The target is the bacterial RQC P-site tRNA stabilizing factor, possibly a single domain of it.

Target sequence: MRLDKFLKTSRVIKRRTLAKEVCDRGQVEVNGRIAKAGTVVKPGDVLLVRFGSKTLKVEILSVRENVPAKLAAEMYRLIEETT

Starting nanobody, numbered sequentially along the chain: AVQLQASGGGFVQPGGSLRLSCAASGFTNSIYISGWFRQAPGKEREFVSAIRSSSGTTYYADSVKGRFTISRDNSKNTVYLQMNSLRAEDTATYYCARDLAWLPGDPSSESEYDVWGQGTQVTVSS

In silico complex, binder last:
């Protein structure tokens, strides 16, 4: 699954256009490497997302499509969050 | 899973006031948007107000600006809608909702909200 699609589908980032912009600004790492919006992600990958002073670190559990919004948080395991 | 409980509706005369509450359970994320929508009989559901819990930034539909005030109490995981100067056209079922995204969407867009409470009835009549 594309990184920007995963971020949107998992509800980490509500808007896919914002997910793409955040990736294009180098604010997302996949397994410790800065990634692009089109980077393919899979279960077991670790994401670090930065936005302003906030950060979110998650492990991908699932890349299923068409996940209902209230189940979207099951697509990942929260490792760490700062605000 | 997050659950929302809306309460505080009732019967009130024009010019009166009501305070609605939306209590959330099962929610531990400090970053979310809470919104209020309303639906009058035979009409589509419309945006009323929203608040970002982290910053306290507020949003209002033009029809309620200056009359309604949204607020939050993060310690109680509860959002309030203070409705003053009520009019007959405010008669509706009021719904609370939350956008649970870490980076959320447009607070006025109904489709951006992930979880919805049951409605509470507000009736404004002489």
């Amino acid at each position: 699954m594309r990184l920007d699609k995963f971020l949107k589908t998992s509800r980490v980032i509500k808007r896919r256009t914002l997910a793409k912009e955040v990736c294009d600004r180098g604010q997302v790492e996949v397994n410790g490497r800065i990634a692009k919006a089109g980077t393919v992600v899979k279960p077991g990958d670790v994401l670090l997302v930065r936005f302003g002073s906030k950060t979110l670190k998650v492990e991908i559990l699932s890349v299923r499509e068409n996940v209902p919004a209230k189940l979207a948080a099951e697509m990942y395991r929260l490792i760490e969050e700062t605000t | 899973a997050v659950q929302l409980q809306a309460s505080g509706g009732g019967f009130v005369q024009p010019g009166g006031s009501l305070r609605l509450s939306c209590a959330a359970s099962g929610f531990t994320n400090s970053i979310y948007i809470s919104g209020w929508f309303r639906q009058a009989p035979g009409k589509e559901r419309e945006f009323v107000s929203a608040i970002r819990s982290s910053s306290g930034t507020t949003y209002y539909a033009d029809s309620v600006k200056g009359r309604f005030t949204i607020s939050r109490d993060n310690s109680k995981n509860t959002v309030y809608l203070q409705m003053n100067s009520l009019r007959a056209e405010d008669t509706a079922t009021y719904y609370c909702a939350r956008d649970l995204a870490w980076l959320p969407g447009d607070p006025s867009s109904e489709s951006e909200y992930d979880v919805w409470g049951q409605g509470t009835q507000v009736t404004v009549s002489s």

All structures and outcomes here are model predictions, and none comes from an experiment.

Q: What does p.Asp106Trp, in the binder's CDR3 loop, do to the starting design?

A: It is predicted to be harmless but brings no gain, so the starting design stays. Neither aspartate nor tryptophan keeps a steady contact with the target, which probably explains why such different side chains are tolerated.

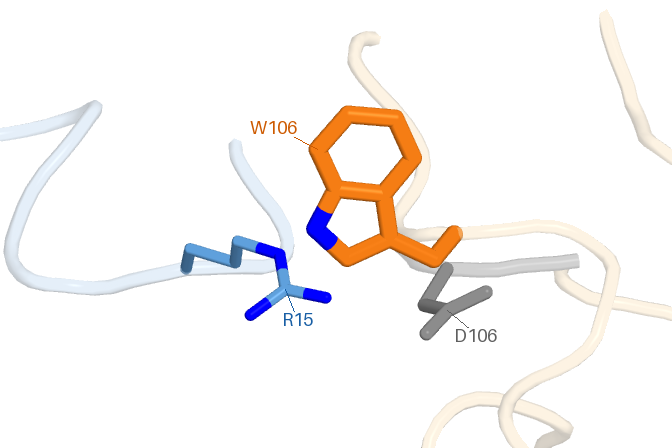
Close-up of p.Asp106Trp with target Arg15, showing the old side chain in gray, the new one in orange and target residues in blue. The close-ups each come from a single predicted structure, whose polar contacts are dashed; the discussion ignores those that don't recur across predictions.

Q: How does p.Leu103Met, also in CDR3, compare?

A: This variant ranks lower and is dropped. Binder Leu103 rests against target Ile13, Leu18 and Phe51, while its backbone hydrogen-bonds to those of target Val12 and Lys14. With methionine, the binder cannot be placed with confidence. Both side chains are hydrophobic, so the patch may prefer leucine's branched, less flexible shape.

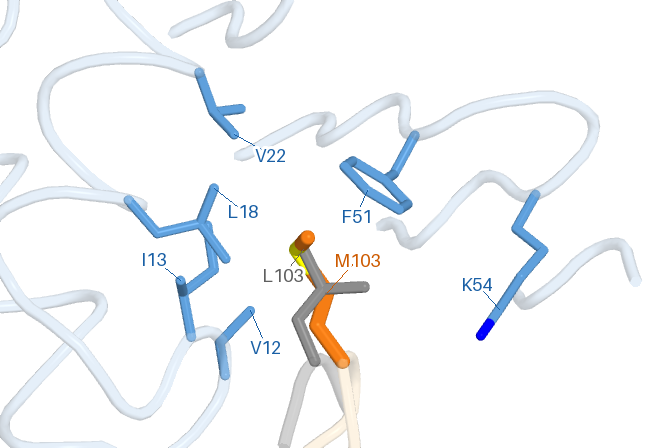
The p.Leu103Met site with target Ile13, Leu18 and Phe51.

Q: What follows from p.Trp102Tyr, an exchange of aromatic residues in CDR3?

A: A large predicted loss. Binder Trp102 lies against target Val12, Val49, Phe51, Lys54, Thr55 and Leu56, and hydrogen-bonds to target Glu81. The tyrosine variant has no reliable pose, perhaps because a single ring cannot cover the surface that the larger indole does.

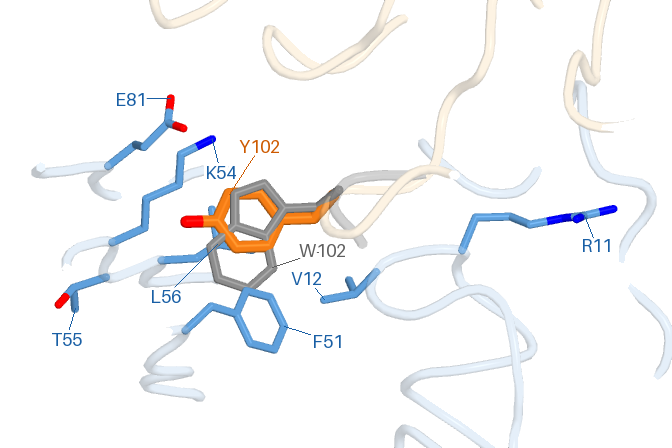
The p.Trp102Tyr site with target Val12, Phe51, Leu56 and Glu81.

Q: How does p.Ala101Asp fare in the same loop?

A: It is expected to reduce affinity sharply. Binder Ala101 sits against target Arg11 and Lys14. An acid might seem to suit these basic neighbours, yet no dependable complex emerges. The space may simply be too tight for more than a methyl group.

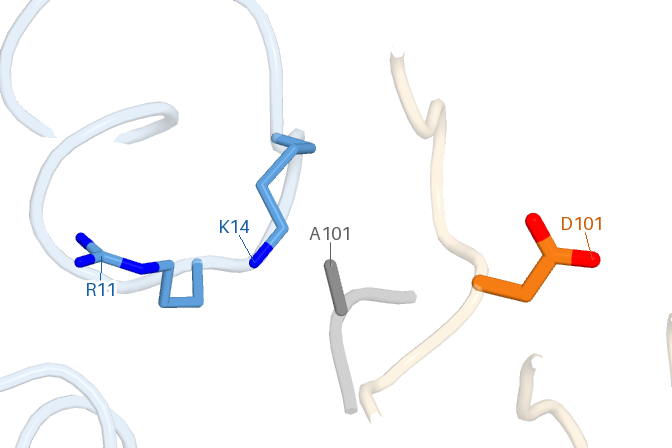
The p.Ala101Asp variant laid onto the earlier design's pose, with target Arg11 and Lys14.

Q: What happens when p.Leu103Lys puts a positive charge in CDR3?

A: It is predicted to impair binding severely. The binder's position becomes uncertain. Lysine has a long carbon chain, but its charged tip would probably be costly to bury where leucine meets target Ile13, Leu18 and Phe51.

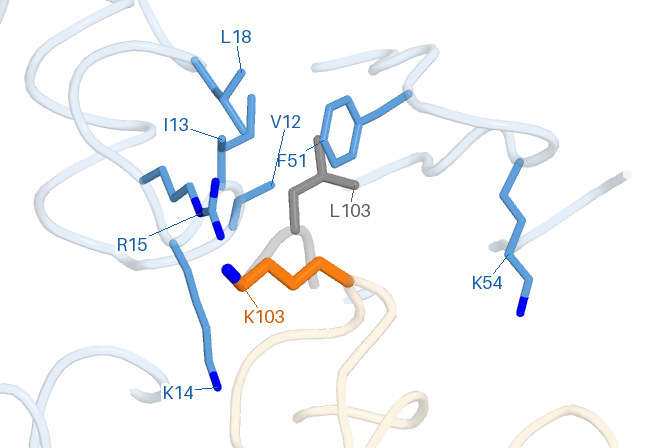
The p.Leu103Lys site with target Ile13, Arg15, Leu18 and Phe51.

Q: And a negative charge there, with p.Leu103Asp?

A: This variant ranks far lower than the starting design. Again no trustworthy pose is found. Aspartate is short and strongly hydrated, a poor match for leucine's nonpolar partners. Since both charges fare worse than methionine, the position appears to need hydrophobicity first and shape second.

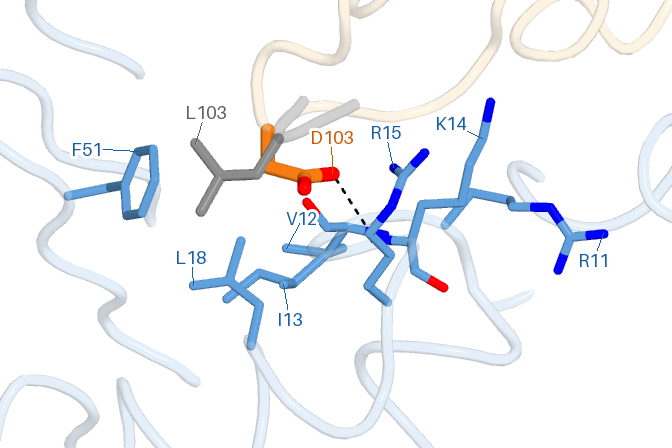
The p.Leu103Asp site with target Ile13, Lys14, Leu18 and Phe51.

Q: What is the effect of p.Ser30Asn in the binder's CDR1?

A: It is expected to enhance affinity, and this variant becomes the best design so far. Serine only grazes target Thr83, and asparagine only grazes target Glu81. Nearby, however, binder Phe27 now meets target Ala73, and binder Ile31 meets target Leu56 and Tyr76, although binder Leu103 loses its backbone hydrogen bond with target Lys14. The benefit may be indirect, arising from how CDR1 settles on the target.

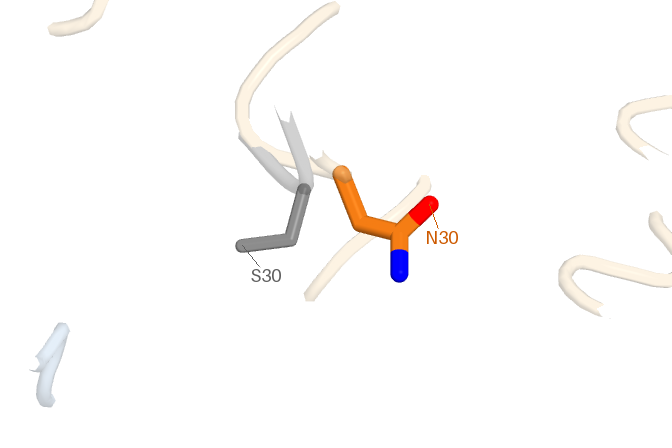
The p.Ser30Asn site, with the old binder laid onto the new pose and no target residue close enough to draw.

Q: With Asn30 carried forward, what does p.Ala101Tyr do in CDR3?

A: It is predicted to be very harmful. Alanine tucks against target Lys14, whereas tyrosine leaves the binder without a convincing placement. Together with the aspartate result, this suggests there is little spare room.

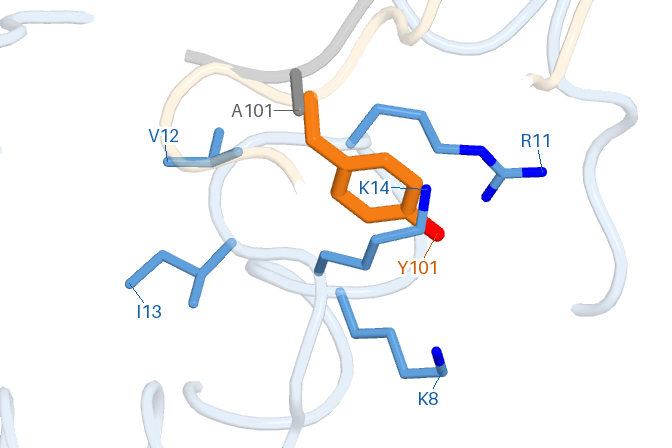
The p.Ala101Tyr site with target Lys8, Arg11 and Lys14.

Q: Where does the CDR3 substitution p.Trp102Phe rank?

A: Far lower than the best design so far. No reliable complex is predicted. Phenylalanine offers less surface to target Val12, Val49, Phe51 and Leu56, and has no side-chain donor for a hydrogen bond to target Glu81. As with tyrosine, being aromatic seems insufficient.

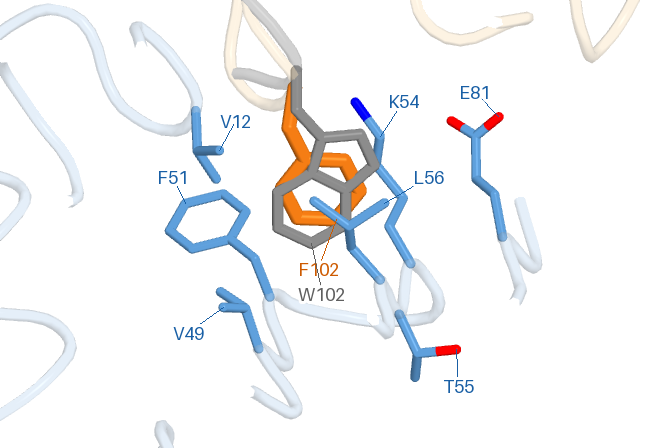
The p.Trp102Phe site with target Val49, Phe51, Leu56 and Glu81.

Q: What comes of p.Arg52Thr in the binder's CDR2?

A: The predicted loss is large. Binder Arg52 forms a salt bridge with target Glu81, despite lying near the positive charge of target Lys54. Threonine would remove that repulsion, but the variant's pose is uncertain. A short, neutral side chain may lack the reach and charge that arginine supplies.

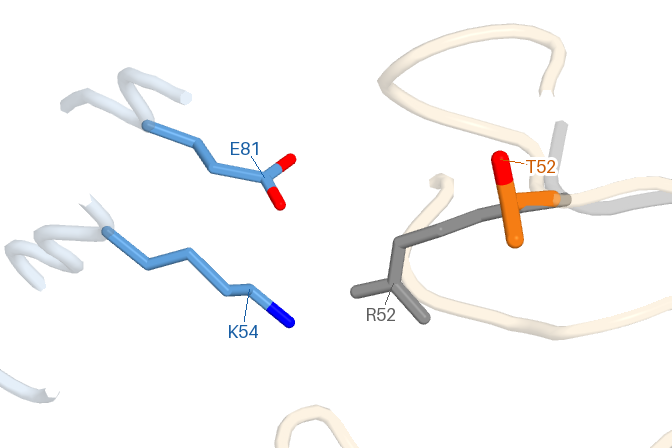
The p.Arg52Thr site with target Lys54 and Glu81.

Q: How does the design respond to p.Asn29Glu in CDR1?

A: The substitution is predicted to impair binding. Binder Asn29 hydrogen-bonds to target Tyr76 and leans on target Leu78. Glutamate loses the bond and only brushes Leu78. Binder Ile31 also parts from target Leu56 and Tyr76, though binder Asn30 gains contact with target Ala73. The shorter, neutral amide seems better suited to this uncharged patch.

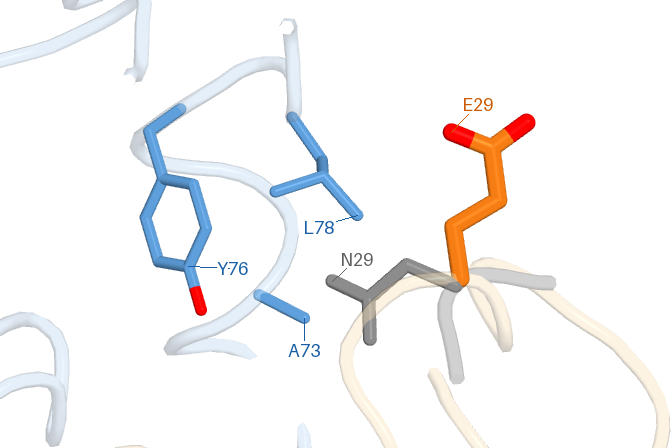
The p.Asn29Glu site with target Ala73, Tyr76 and Leu78.

Q: What does p.Ser54Arg do in the binder's CDR2?

A: The ranking is essentially unchanged, and serine is kept. A hydrogen bond to target Glu81 becomes a salt bridge, while binder Ile31 loses contact with target Leu56, Tyr76 and Glu81. These changes may cancel out.

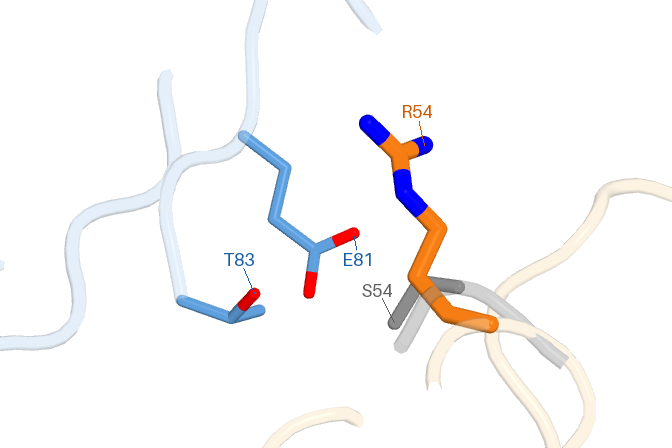
The p.Ser54Arg site with target Glu81 and Thr83.

Q: How does p.Ile33Thr fare in CDR1?

A: It brings a large predicted gain and gives the new best design so far. Neither side chain touches the target steadily. Elsewhere, binder Trp102 gains contact with target Arg50 but loses its backbone hydrogen bond with target Arg11, and binder Ile31 leaves target Glu81. These contacts do not explain so large a gain. The smaller, polar threonine might influence how the binder's loops sit together.

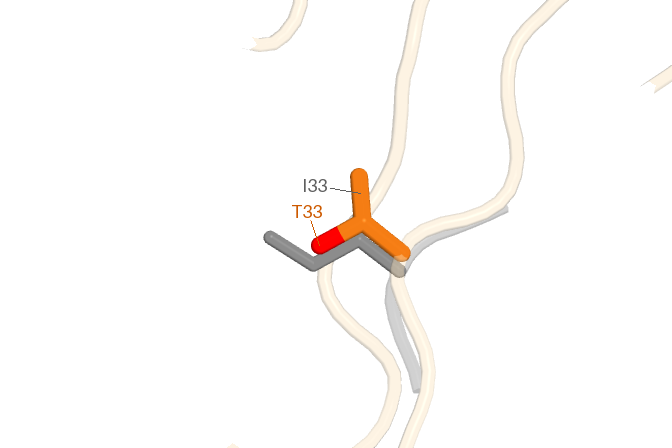
The p.Ile33Thr site, with no target residue close enough to draw.

Q: With Asn30 and Thr33 in place, what is the effect of p.Leu100Glu in CDR3?

A: It is expected to reduce affinity greatly. Leucine lightly touches target Arg11 and Ala69, and glutamate merely skims target Arg11, Ala73 and Tyr76, forming no salt bridge. Binder Asp99 gains packing against target Lys14, but binder Asn29 and Ile31 lose their hold on target Tyr76, and binder Val2 loses its backbone hydrogen bond with target Lys70. An unpaired charge here may unsettle the surrounding interface.

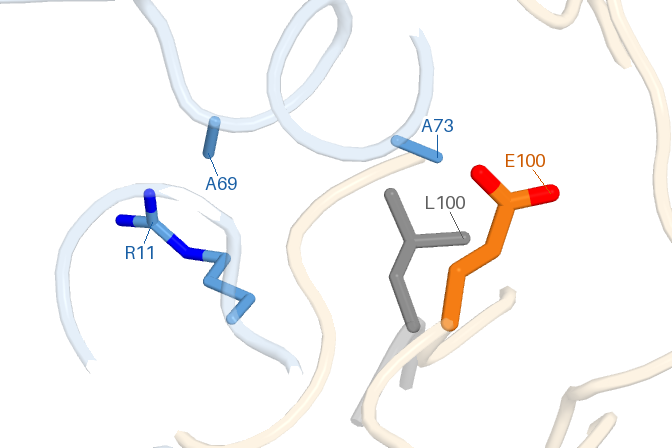
The p.Leu100Glu site with target Arg11, Ala69 and Ala73.

Q: What happens with p.Phe27Asn in CDR1?

A: It is predicted to be harmful. Phenylalanine lies against Ala73 and Glu74 in a target helix, while asparagine keeps only Glu74. Binder Trp102 regains its backbone bond with target Arg11, but that apparently does not make up for the ring's broad nonpolar surface.

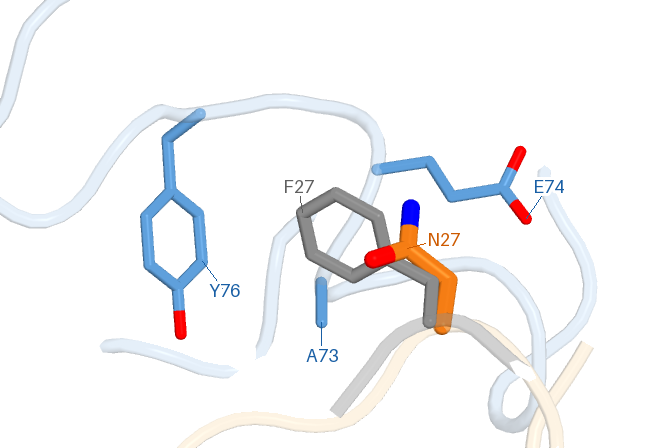
The p.Phe27Asn site with target Ala73, Glu74 and Tyr76.

Q: How does p.Ile31Pro, further along CDR1, compare?

A: The variant ranks lower. Isoleucine nestles against target strand residues Tyr76 and Leu78, whereas proline meets target Glu81 instead. Binder Asn29 also loses its hydrogen bond to Tyr76. Binder Asn30 reaches target Ala73 and binder Trp102 recovers its bond with target Arg11, but the lost grip on the strand probably matters more.

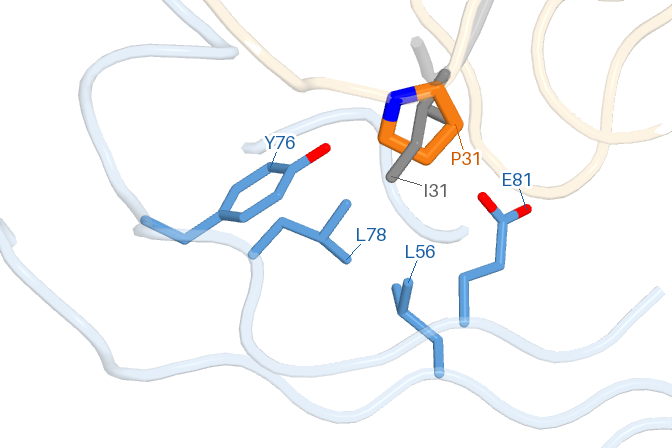
The p.Ile31Pro site with target Tyr76, Leu78 and Glu81.

Q: What does proline do in CDR3, as p.Ala101Pro?

A: It is predicted to impair binding markedly. Alanine touches only target Lys14, while proline also reaches target Arg11 and Ile13, and binder Leu100 and Glu112 gain packing too. However, binder Asp114 loses its salt bridge with target Lys14, binder Trp102 leaves target Arg50, and binder Ile31 leaves target Tyr76. Proline's bulkier, rigid ring may distort the loop at a cost the added contacts cannot repay.

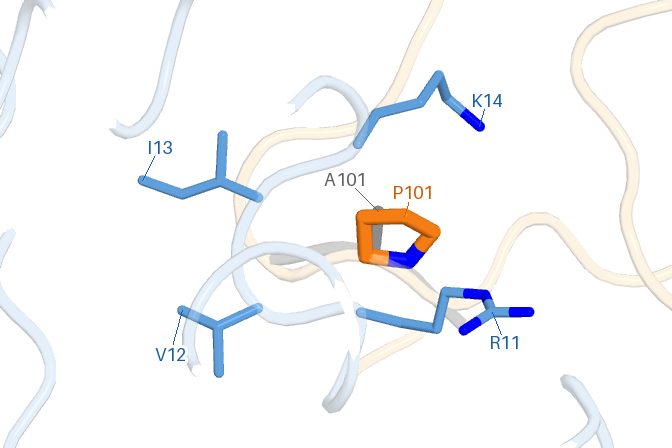
The p.Ala101Pro site with target Arg11, Ile13 and Lys14.

Q: What results from p.Trp102Ser in CDR3?

A: A large predicted loss. Tryptophan spans target Val12 and the strand surface around target Phe51 and Leu56, and with serine the binder has no dependable placement. A small hydroxyl side chain presumably leaves that hydrophobic surface uncovered.

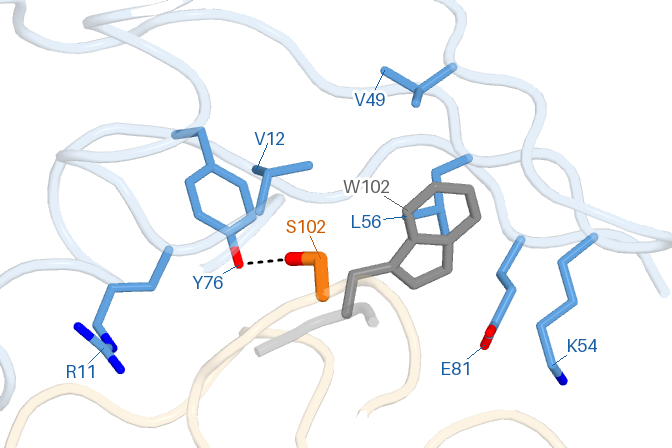
The p.Trp102Ser site with target Val12, Val49, Leu56 and Glu81.

The best design overall is p.Ser30Asn + p.Ile33Thr, which ranks far higher than the start and has a confidently predicted interface.

Final sequence: AVQLQASGGGFVQPGGSLRLSCAASGFTNNIYTSGWFRQAPGKEREFVSAIRSSSGTTYYADSVKGRFTISRDNSKNTVYLQMNSLRAEDTATYYCARDLAWLPGDPSSESEYDVWGQGTQVTVSS

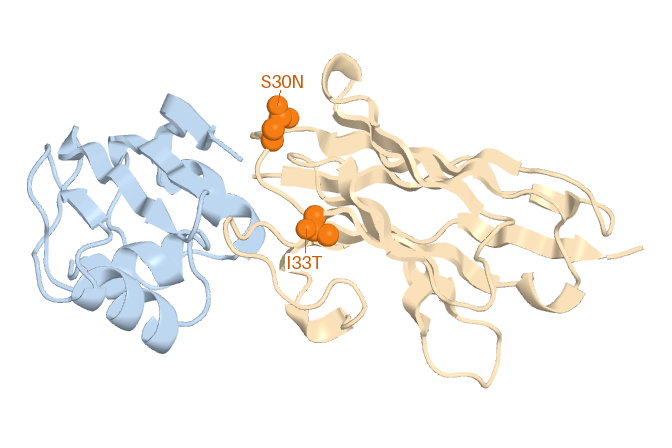
The whole final complex, with the target pale blue, the binder pale orange and the side chains of binder Asn30 and Thr33 as orange spheres.

Against this target, the predictions favor a binder centred on CDR3: a small alanine at 101 against target Lys14, tryptophan at 102 across target Val12, Val49, Phe51 and Leu56, and leucine at 103 on target Ile13 and Phe51. Around this core, binder Asp99, Glu112 and Asp114 form salt bridges with the target's basic loop of Arg11, Lys14 and Arg15, although no variant tests them.

In CDR1, the predictions favor an aromatic ring at 27 against the target helix, and a neutral amide at 29 and a branched hydrophobic residue at 31 on the target's Tyr76 strand. Binder Asn30 and especially Thr33 are predicted to be helpful, apparently indirectly. In CDR2, arginine is preferred to threonine at 52, even though its salt bridge is absent from the final model. Binder positions 54 and 106 tolerate the substitutions tried, without benefit.

The predictions argue against shrinking binder Trp102, enlarging Ala101, putting a charge or methionine at 103, placing glutamate at 29 or 100, or introducing proline at 31.